# A nanobody against a DUF6972 domain-containing protein

How does a binder cover a surface crowded with charge? The site on this bacterial DUF6972 domain-containing protein was rich in arginine, with histidines and a few acids mixed in. Burying such groups strips away their water, a cost that new interactions must repay.

Target sequence: MSGIDRDITPDPRSSSVDRHLPNTPQVQRLLQREGRAHVFNDLESLKRVTEAIIAGGERTGIEDEDDDYERYGLYFSEPIGYIIRADGSQTPLYYGEIKIAKTTGEYHAIPRTSPRRTS

Starting nanobody: QVQLVESGGGLVQPGGSLRLSCAASGRRDLIDRIYAQAWFRQAPGQGLEAVATIIKKDGGTYYADSVKGRFTISRDNSKNTLYLQMNSLRAEDTAVYYCAADEDEDDELDYWGQGTLVTVSS

Predicted structure:
């Protein structure tokens, strides 16, 4: 399976990026309100992961017709990010995903534990 | 869709205990995909406050400092039910309590319940 085969554009909302970058106000709010956040290692990692997935990500979740997003992802051999928790503990993340809104083609990247599955 | 319904709220004296429940129902594939569940509360005229979170996969828990040591979040996976055990209740714990769930790992809460009122009266 090869990369994305439609016109796509970055999500214009800065929050779709900032809540997944360490040391942002968005992440600090998540830690205080929800106890954890999923973050890329840094902005360079976010960009590199995004480019890799656009070039060669695997489509997942096709069977979920109610999902508002088309999803492409890749596993990486090194951590691309981590879950950070309010107590300071971290869990490394190796899977990157691009979510593309079906209606608009607007996308953003997330670091996650594994592909989203419907069953 | 997924529906979350809270129960177990009521009137209790300071120092007392209550156990809140949050039952999930709806499409089983969406319920199975839930990554994290949380309790929030909102006192009259105040903003929404996070209380506790549990990660479904590994059972990791997180608590607000204001409730740590007094409240315990837990799950019964066989019943798809989230609990909040509230001990040593104080007047400042008076609020509407909401359960919420994150099914997408995008750090956005996708499902919310309607809330259950807890009143701690002195």
């Amino acid at each position: 399976m090869s990369g994305i085969d439609r016109d796509i554009t970055p999500d214009p909302r800065s929050s779709s990026v900032d809540r997944h970058l360490p040391n942002t106000p968005q992440v600090q709010r998540l830690l205080q309100r929800e106890g954890r956040a999923h973050v890329f290692n840094d902005l360079e990692s976010l960009k590199r992961v995004t480019e890799a997935i656009i070039a060669g990500g695997e489509r997942t979740g096709i069977e979920d017709e109610d999902d508002d997003y088309e999803r492409y992802g890749l596993y990486f051999s090194e951590p691309i990010g981590y879950i950070i928790r309010a107590d300071g503990s971290q869990t490394p993340l190796y899977y990157g995903e691009i979510k593309i809104a079906k209606t608009t083609g607007e996308y953003h990247a997330i670091p996650r534990t594994s592909p989203r599955r419907t069953s | 869709q997924v529906q979350l319904v809270e129960s177990g709220g009521g009137l209790v004296q300071p120092g007392g205990s209550l156990r809140l429940s949050c039952a999930a129902s709806g499409r089983r594939d969406l319920i199975d995909r839930i990554y994290a569940q949380a309790w929030f509360r909102q006192a009259p005229g105040q903003g929404l406050e996070a209380v506790a979170t549990i990660i479904k996969k590994d059972g990791g828990t997180y608590y607000a400092d204001s409730v740590k040591g007094r409240f315990t979040i837990s799950r019964d996976n066989s019943k798809n039910t989230l609990y909040l055990q509230m001990n040593s209740l104080r007047a400042e714990d008076t609020a509407v309590y909401y359960c919420a769930a994150d099914e997408d790992e995008d750090d956005e809460l996708d499902y919310w319940g309607q809330g259950t009122l807890v009143t701690v009266s002195s």

Every structure and every judgment of binding here was computed, not measured. Residues are numbered sequentially along each chain, without an antibody numbering scheme. Each round compared one mutation with the current lead, initially the starting nanobody, and only a variant that ranked higher was carried forward.

## The loops facing the target's strands

Round 1 changed Y to Q at position 62 in the binder's CDR2. The tyrosine had rested against target G35 and R85 and hydrogen-bonded to the latter. The variant ranked far lower. No reliable pose emerged, but glutamine plausibly could not replace the ring's broad packing surface.

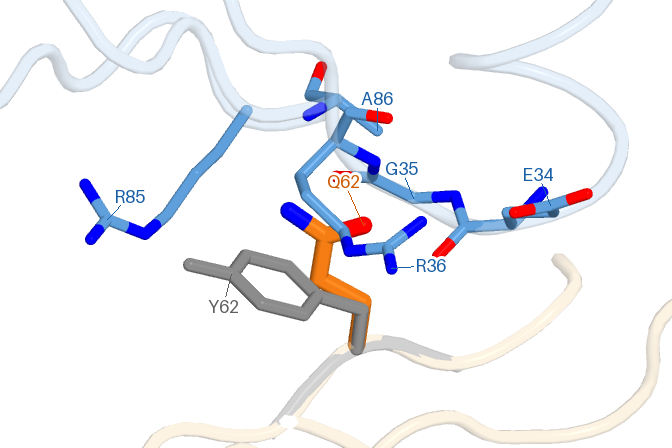
Y to Q at position 62, overlaid on the earlier pose, with the old side chain gray, the new one orange and target residues, including G35 and R85, blue. In every panel, a dashed line is a polar contact in that particular model; a bond that most other predictions lack is treated as absent in the text.

Round 2 changed D to Y at position 106 in CDR3. This aspartate had formed salt bridges with target R19 and K99 and hydrogen bonds with target H20 and H108. The mutation sent the design far down the ranking. Its placement was uncertain; a bulky neutral ring probably could not satisfy the polar groups gathered around one small carboxylate.

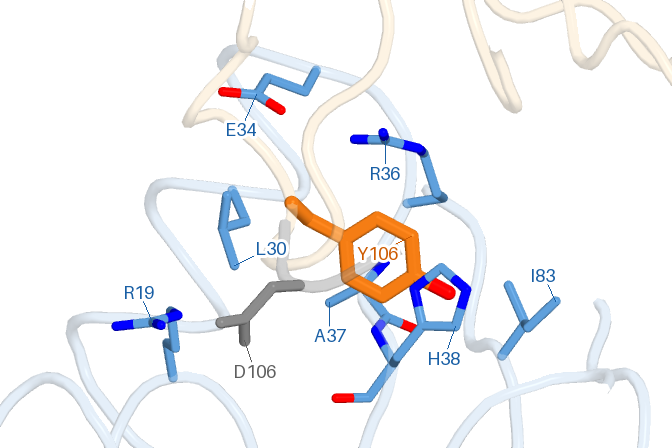
D to Y at position 106, overlaid on the earlier pose, with target R19, R36 and H38.

In round 3, Y to N at position 35 replaced a CDR1 ring that lay against target H38 and hydrogen-bonded to it. This design ranked much lower and could not be placed with confidence. Asparagine can form hydrogen bonds too, but likely lacked the reach and surface to cover the histidine.

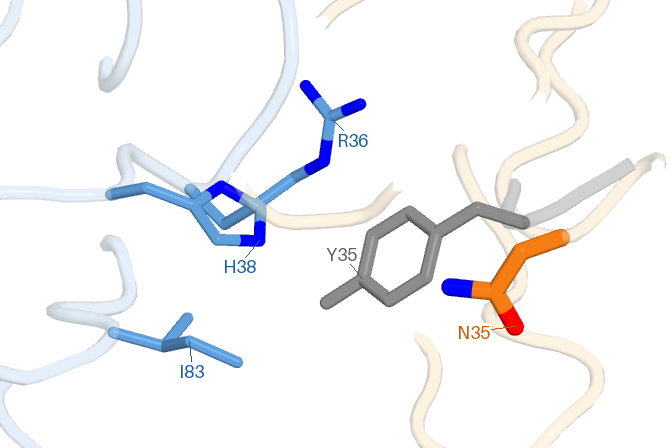
Y to N at position 35, overlaid on the earlier pose, near target R36, H38 and I83.

## CDR3 and its charged neighbors

Round 4 changed L to Y at position 109, where leucine had leaned on target E34. The variant ranked higher and became the current lead. Tyrosine kept that packing and added a hydrogen bond to the glutamate, probably making it a better neighbor for a carboxylate. Elsewhere, binder D58 gained a salt bridge with target R85, and binder Y62 reached target Q32.

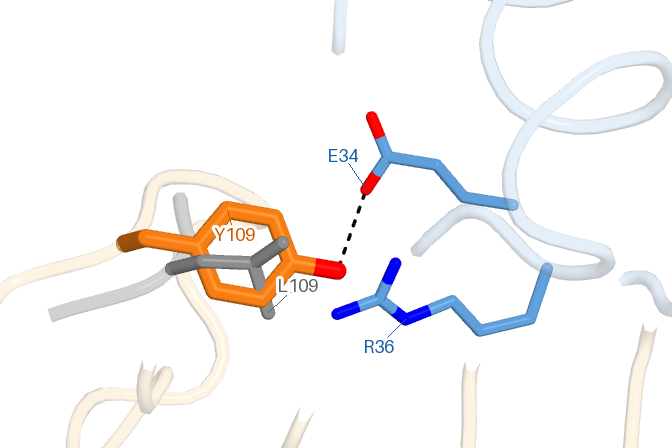
L to Y at position 109, beside target E34 and R36.

Round 5 tried D to Y at position 107. The aspartate had nestled among target H20, L30, A37 and H38, hydrogen-bonding to H38 and pairing with target R36. The result ranked lower. Tyrosine lay against target E34, R36 and H38 without the old polar bonds, and binder D102 lost its own bridge to R36. The ring apparently did not fit the aspartate's niche.

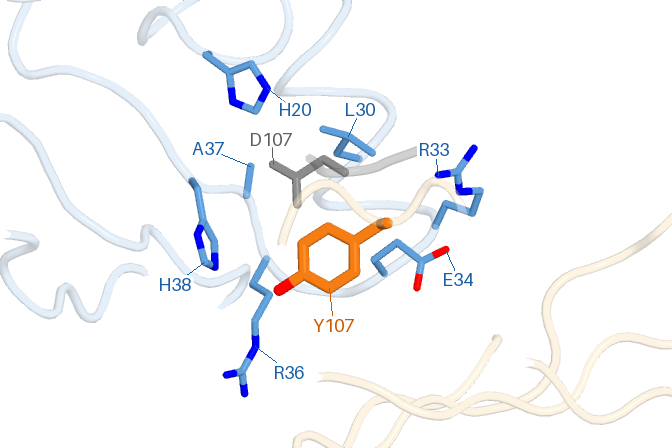
D to Y at position 107, among target H20, E34, R36 and H38.

Round 6 changed D to Q at position 102, whose sole contact had been the salt bridge with target R36. It ranked far below the current lead. With no dependable pose to inspect, loss of the charge pair was the simplest explanation, though added length may also have mattered.

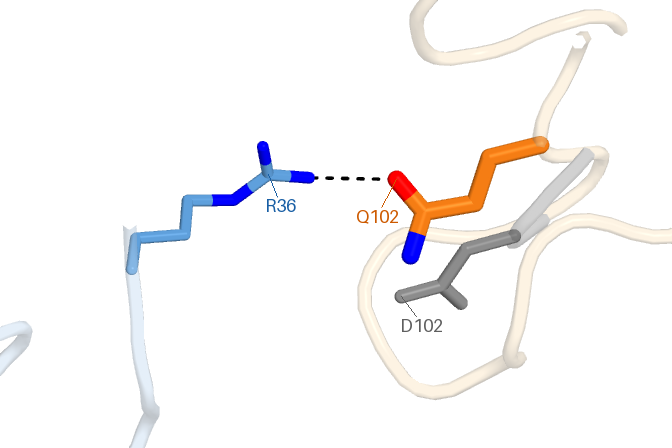
D to Q at position 102, next to target R36.

In round 7, Y to T at position 109 replaced the ring that touched and hydrogen-bonded to target E34. The ranking fell steeply. Threonine only grazed E34, binder D102 now sat near that like charge, and salt bridges to target D64, R85 and K99 disappeared. Together with leucine's result, this suggested that a hydroxyl helped only on a side chain long enough to reach.

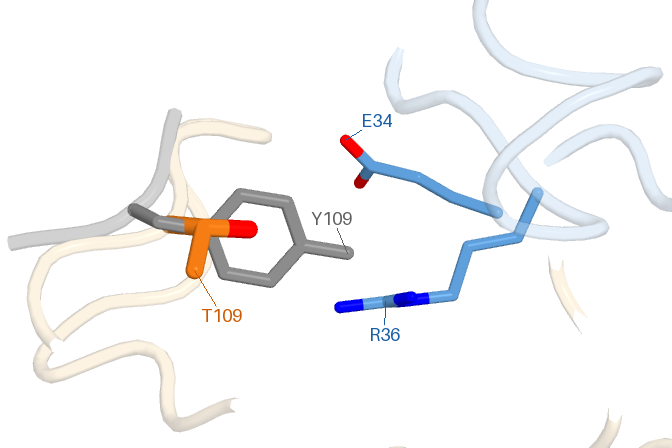
Y to T at position 109, beside target E34 and R36.

Round 8 changed D to Y at position 104. The aspartate had paired with target R71, K99, R112 and R116, while lying near the acidic target E97. The variant ranked far lower and yielded no trustworthy complex. Attraction to the basic cluster had presumably outweighed any repulsion from E97.

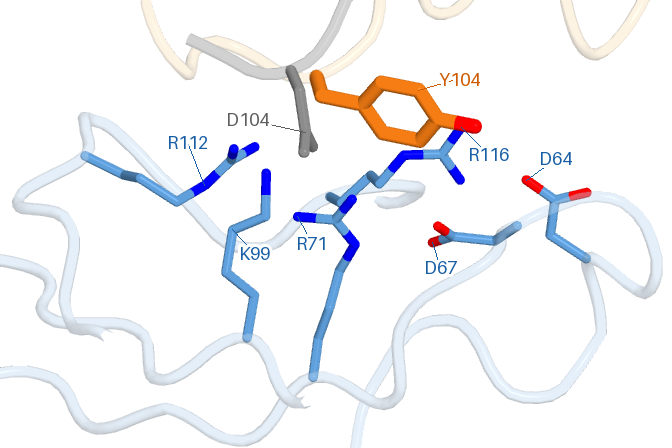
D to Y at position 104, among target R71, K99, R112 and R116.

Round 9 placed another ring at the same basic cluster, with D to W at position 104. It too ranked much lower, its pose unresolved. Both aromatics removed charge and added bulk, so these two likely costs could not be separated.

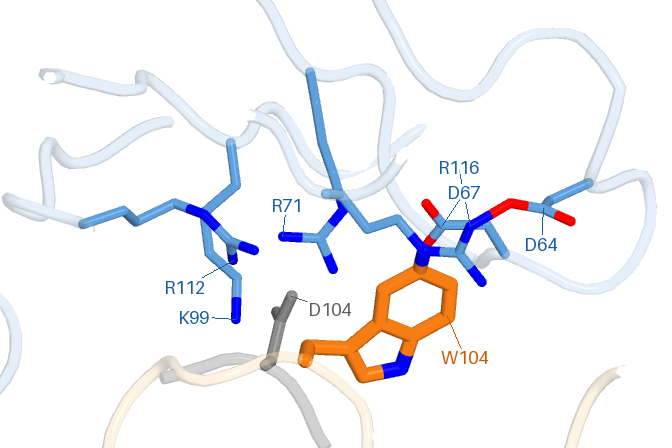
D to W at position 104, among target R71, K99, R112 and R116.

## The flanks of the site

Round 10 repeated Y to Q at position 62, now with binder Y109 present. Here Y62 had covered target Q32 through G35 and A86, hydrogen-bonding to the backbone of Q32. The variant ranked lower. Glutamine retained only target E34 and G35, and binder D58 lost its bridge to target R85. In both backgrounds, the ring's breadth seemed to matter.

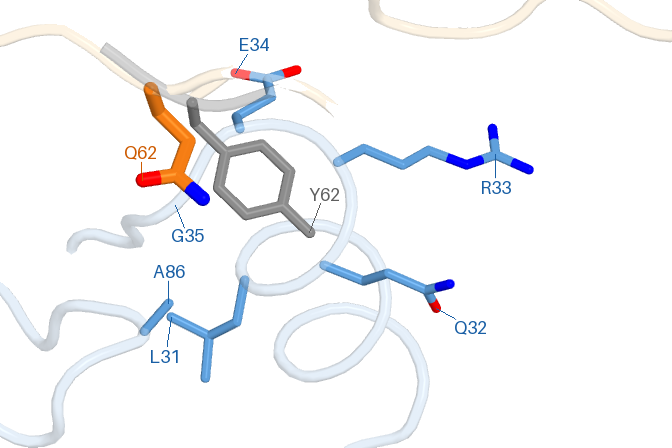
Y to Q at position 62, near target Q32, E34, G35 and A86.

Round 11 changed E to W at position 103, a CDR3 glutamate paired with target R116. A far lower ranking followed, without a credible pose. Tryptophan can stack against arginine, but that apparently offered no substitute for the salt bridge.

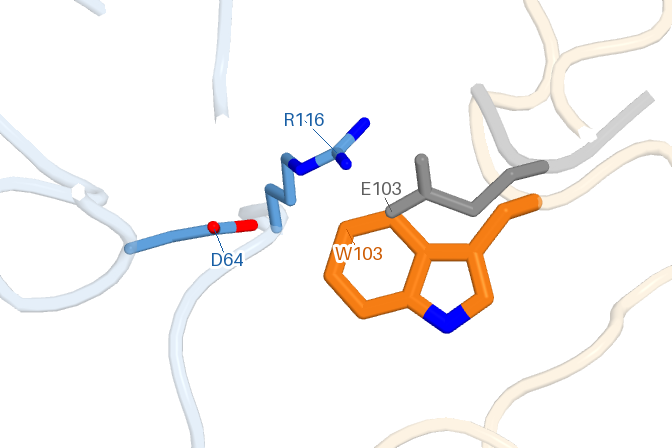
E to W at position 103, near target D64 and R116.

## Around target H38

Round 12 changed Y to R at position 35, where the current lead's tyrosine rested on target H38. The design ranked far lower, and its binding geometry remained uncertain. Losing the ring was the likely cost, perhaps compounded by bringing positive charge toward target R36.

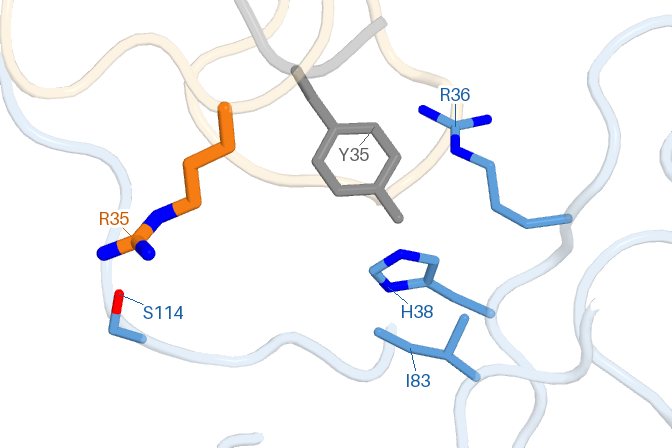
Y to R at position 35, near target R36, H38 and I83.

In round 13, D to Q at position 107 replaced the acid that bridged to target R36 and hydrogen-bonded to target H38. This ranked below the current lead. Glutamine touched target L30 and R36 and hydrogen-bonded to target E34 and the R36 backbone, but left H38. Like the tyrosine result, this pointed to a niche suited to a short carboxylate.

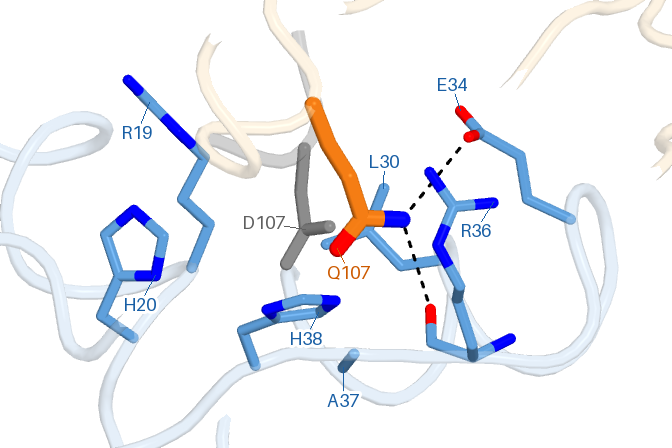
D to Q at position 107, among target L30, E34, R36 and H38.

Round 14 changed Y to K at position 35, again replacing the ring against target H38. The variant landed far lower. Lysine found no lasting partner, and contacts shifted: binder R27 lost its bridges to target D64 and D66, while binder D110 paired with target R116. The ring may have helped hold the nanobody in register.

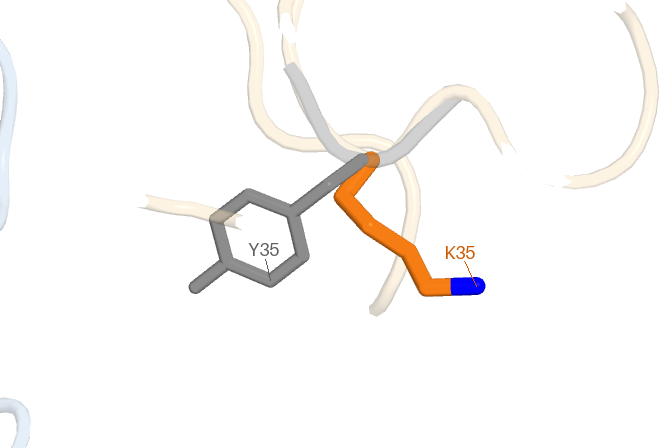
Y to K at position 35, with the old binder overlaid on the new pose and no target residue close enough to draw.

Round 15 offered target H38 a small hydrophobic neighbor in place of the ring, with Y to V at position 35. It ranked much lower. Valine merely brushed target R36, and binder I55 lost its packing there. Polar, basic and aliphatic replacements had all fared badly, implicating loss of the tyrosine more than any added charge.

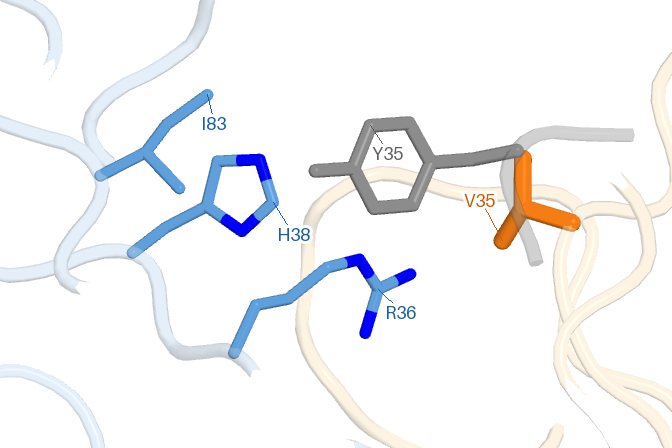
Y to V at position 35, near target R36, H38 and I83.

## The arginines near the target's termini

Round 16 changed E to D at position 108, shortening a CDR3 acid that lay along target R19 and formed a salt bridge with it. The variant ranked lower. Aspartate scarcely reached the arginine. Since the charge was unchanged, the missing methylene group was the probable cause.

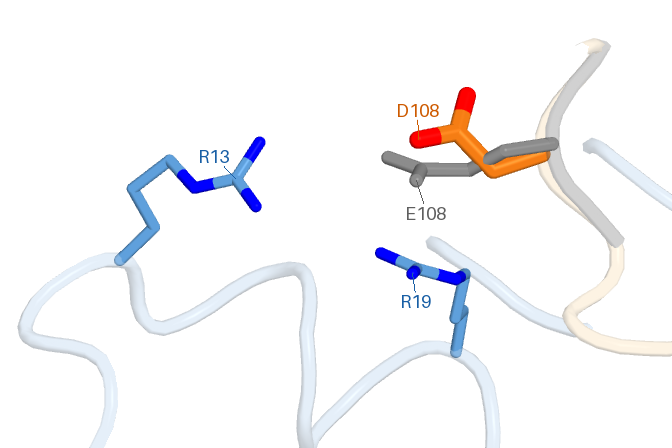
E to D at position 108, near target R13 and R19.

Round 17 changed R to Q at position 33 in the binder's CDR1. This arginine had pressed against the like charges of target R116 and R117 and hydrogen-bonded to the R116 backbone. The mutation ranked higher and was kept. Glutamine still touched both arginines and bonded to the R117 backbone, probably preserving the fit while relieving repulsion. The gain came even though binder D104 and E105 lost their salt bridges to target R112.

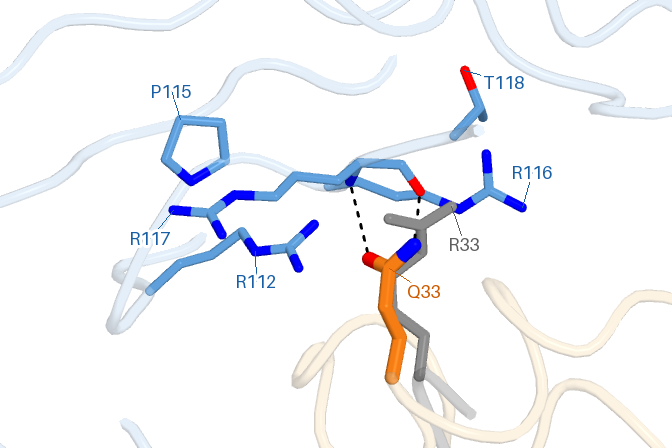
R to Q at position 33, near target R112, R116 and R117.

## The interface as a whole

The best design carried L to Y at position 109 and R to Q at position 33. It ranked far higher than the start, and its interface was predicted with moderate confidence.

Best design: QVQLVESGGGLVQPGGSLRLSCAASGRRDLIDQIYAQAWFRQAPGQGLEAVATIIKKDGGTYYADSVKGRFTISRDNSKNTLYLQMNSLRAEDTAVYYCAADEDEDDEYDYWGQGTLVTVSS

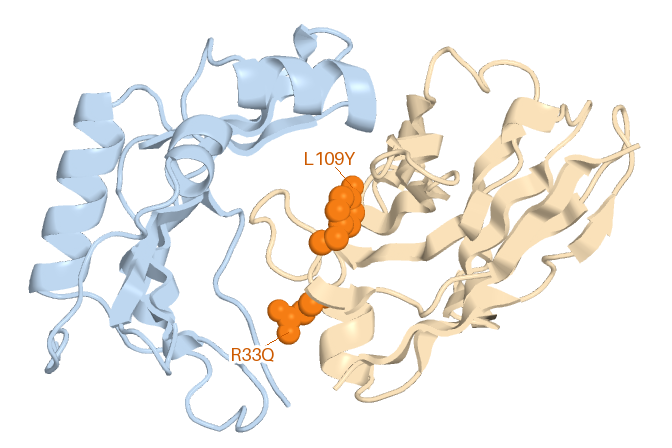
The whole complex, with the target pale blue, the binder pale orange and the changed side chains, Q33 and Y109, as orange spheres.

The predictions favored an acidic CDR3 matched to the target's basic groups: binder D102 with target R36, E103 with target R116, D104 with target R71 and K99, and D106 with target R19 and K99. Length appeared to matter alongside charge. A short aspartate suited binder position 107, beside target R36 and H38, whereas position 108 needed glutamate's reach to meet target R19.

Around these acids, the models preferred tyrosines at binder position 35 against target H38, at 62 across target E34, G35 and A86, and at 109 with a hydrogen bond to target E34. At binder position 33, they favored a neutral amide against target R116 and R117. The choices to avoid, by these predictions, were placing a positive charge against those arginines, trading the CDR3 acids for rings or amides, and replacing the contacting tyrosines with small or flexible side chains.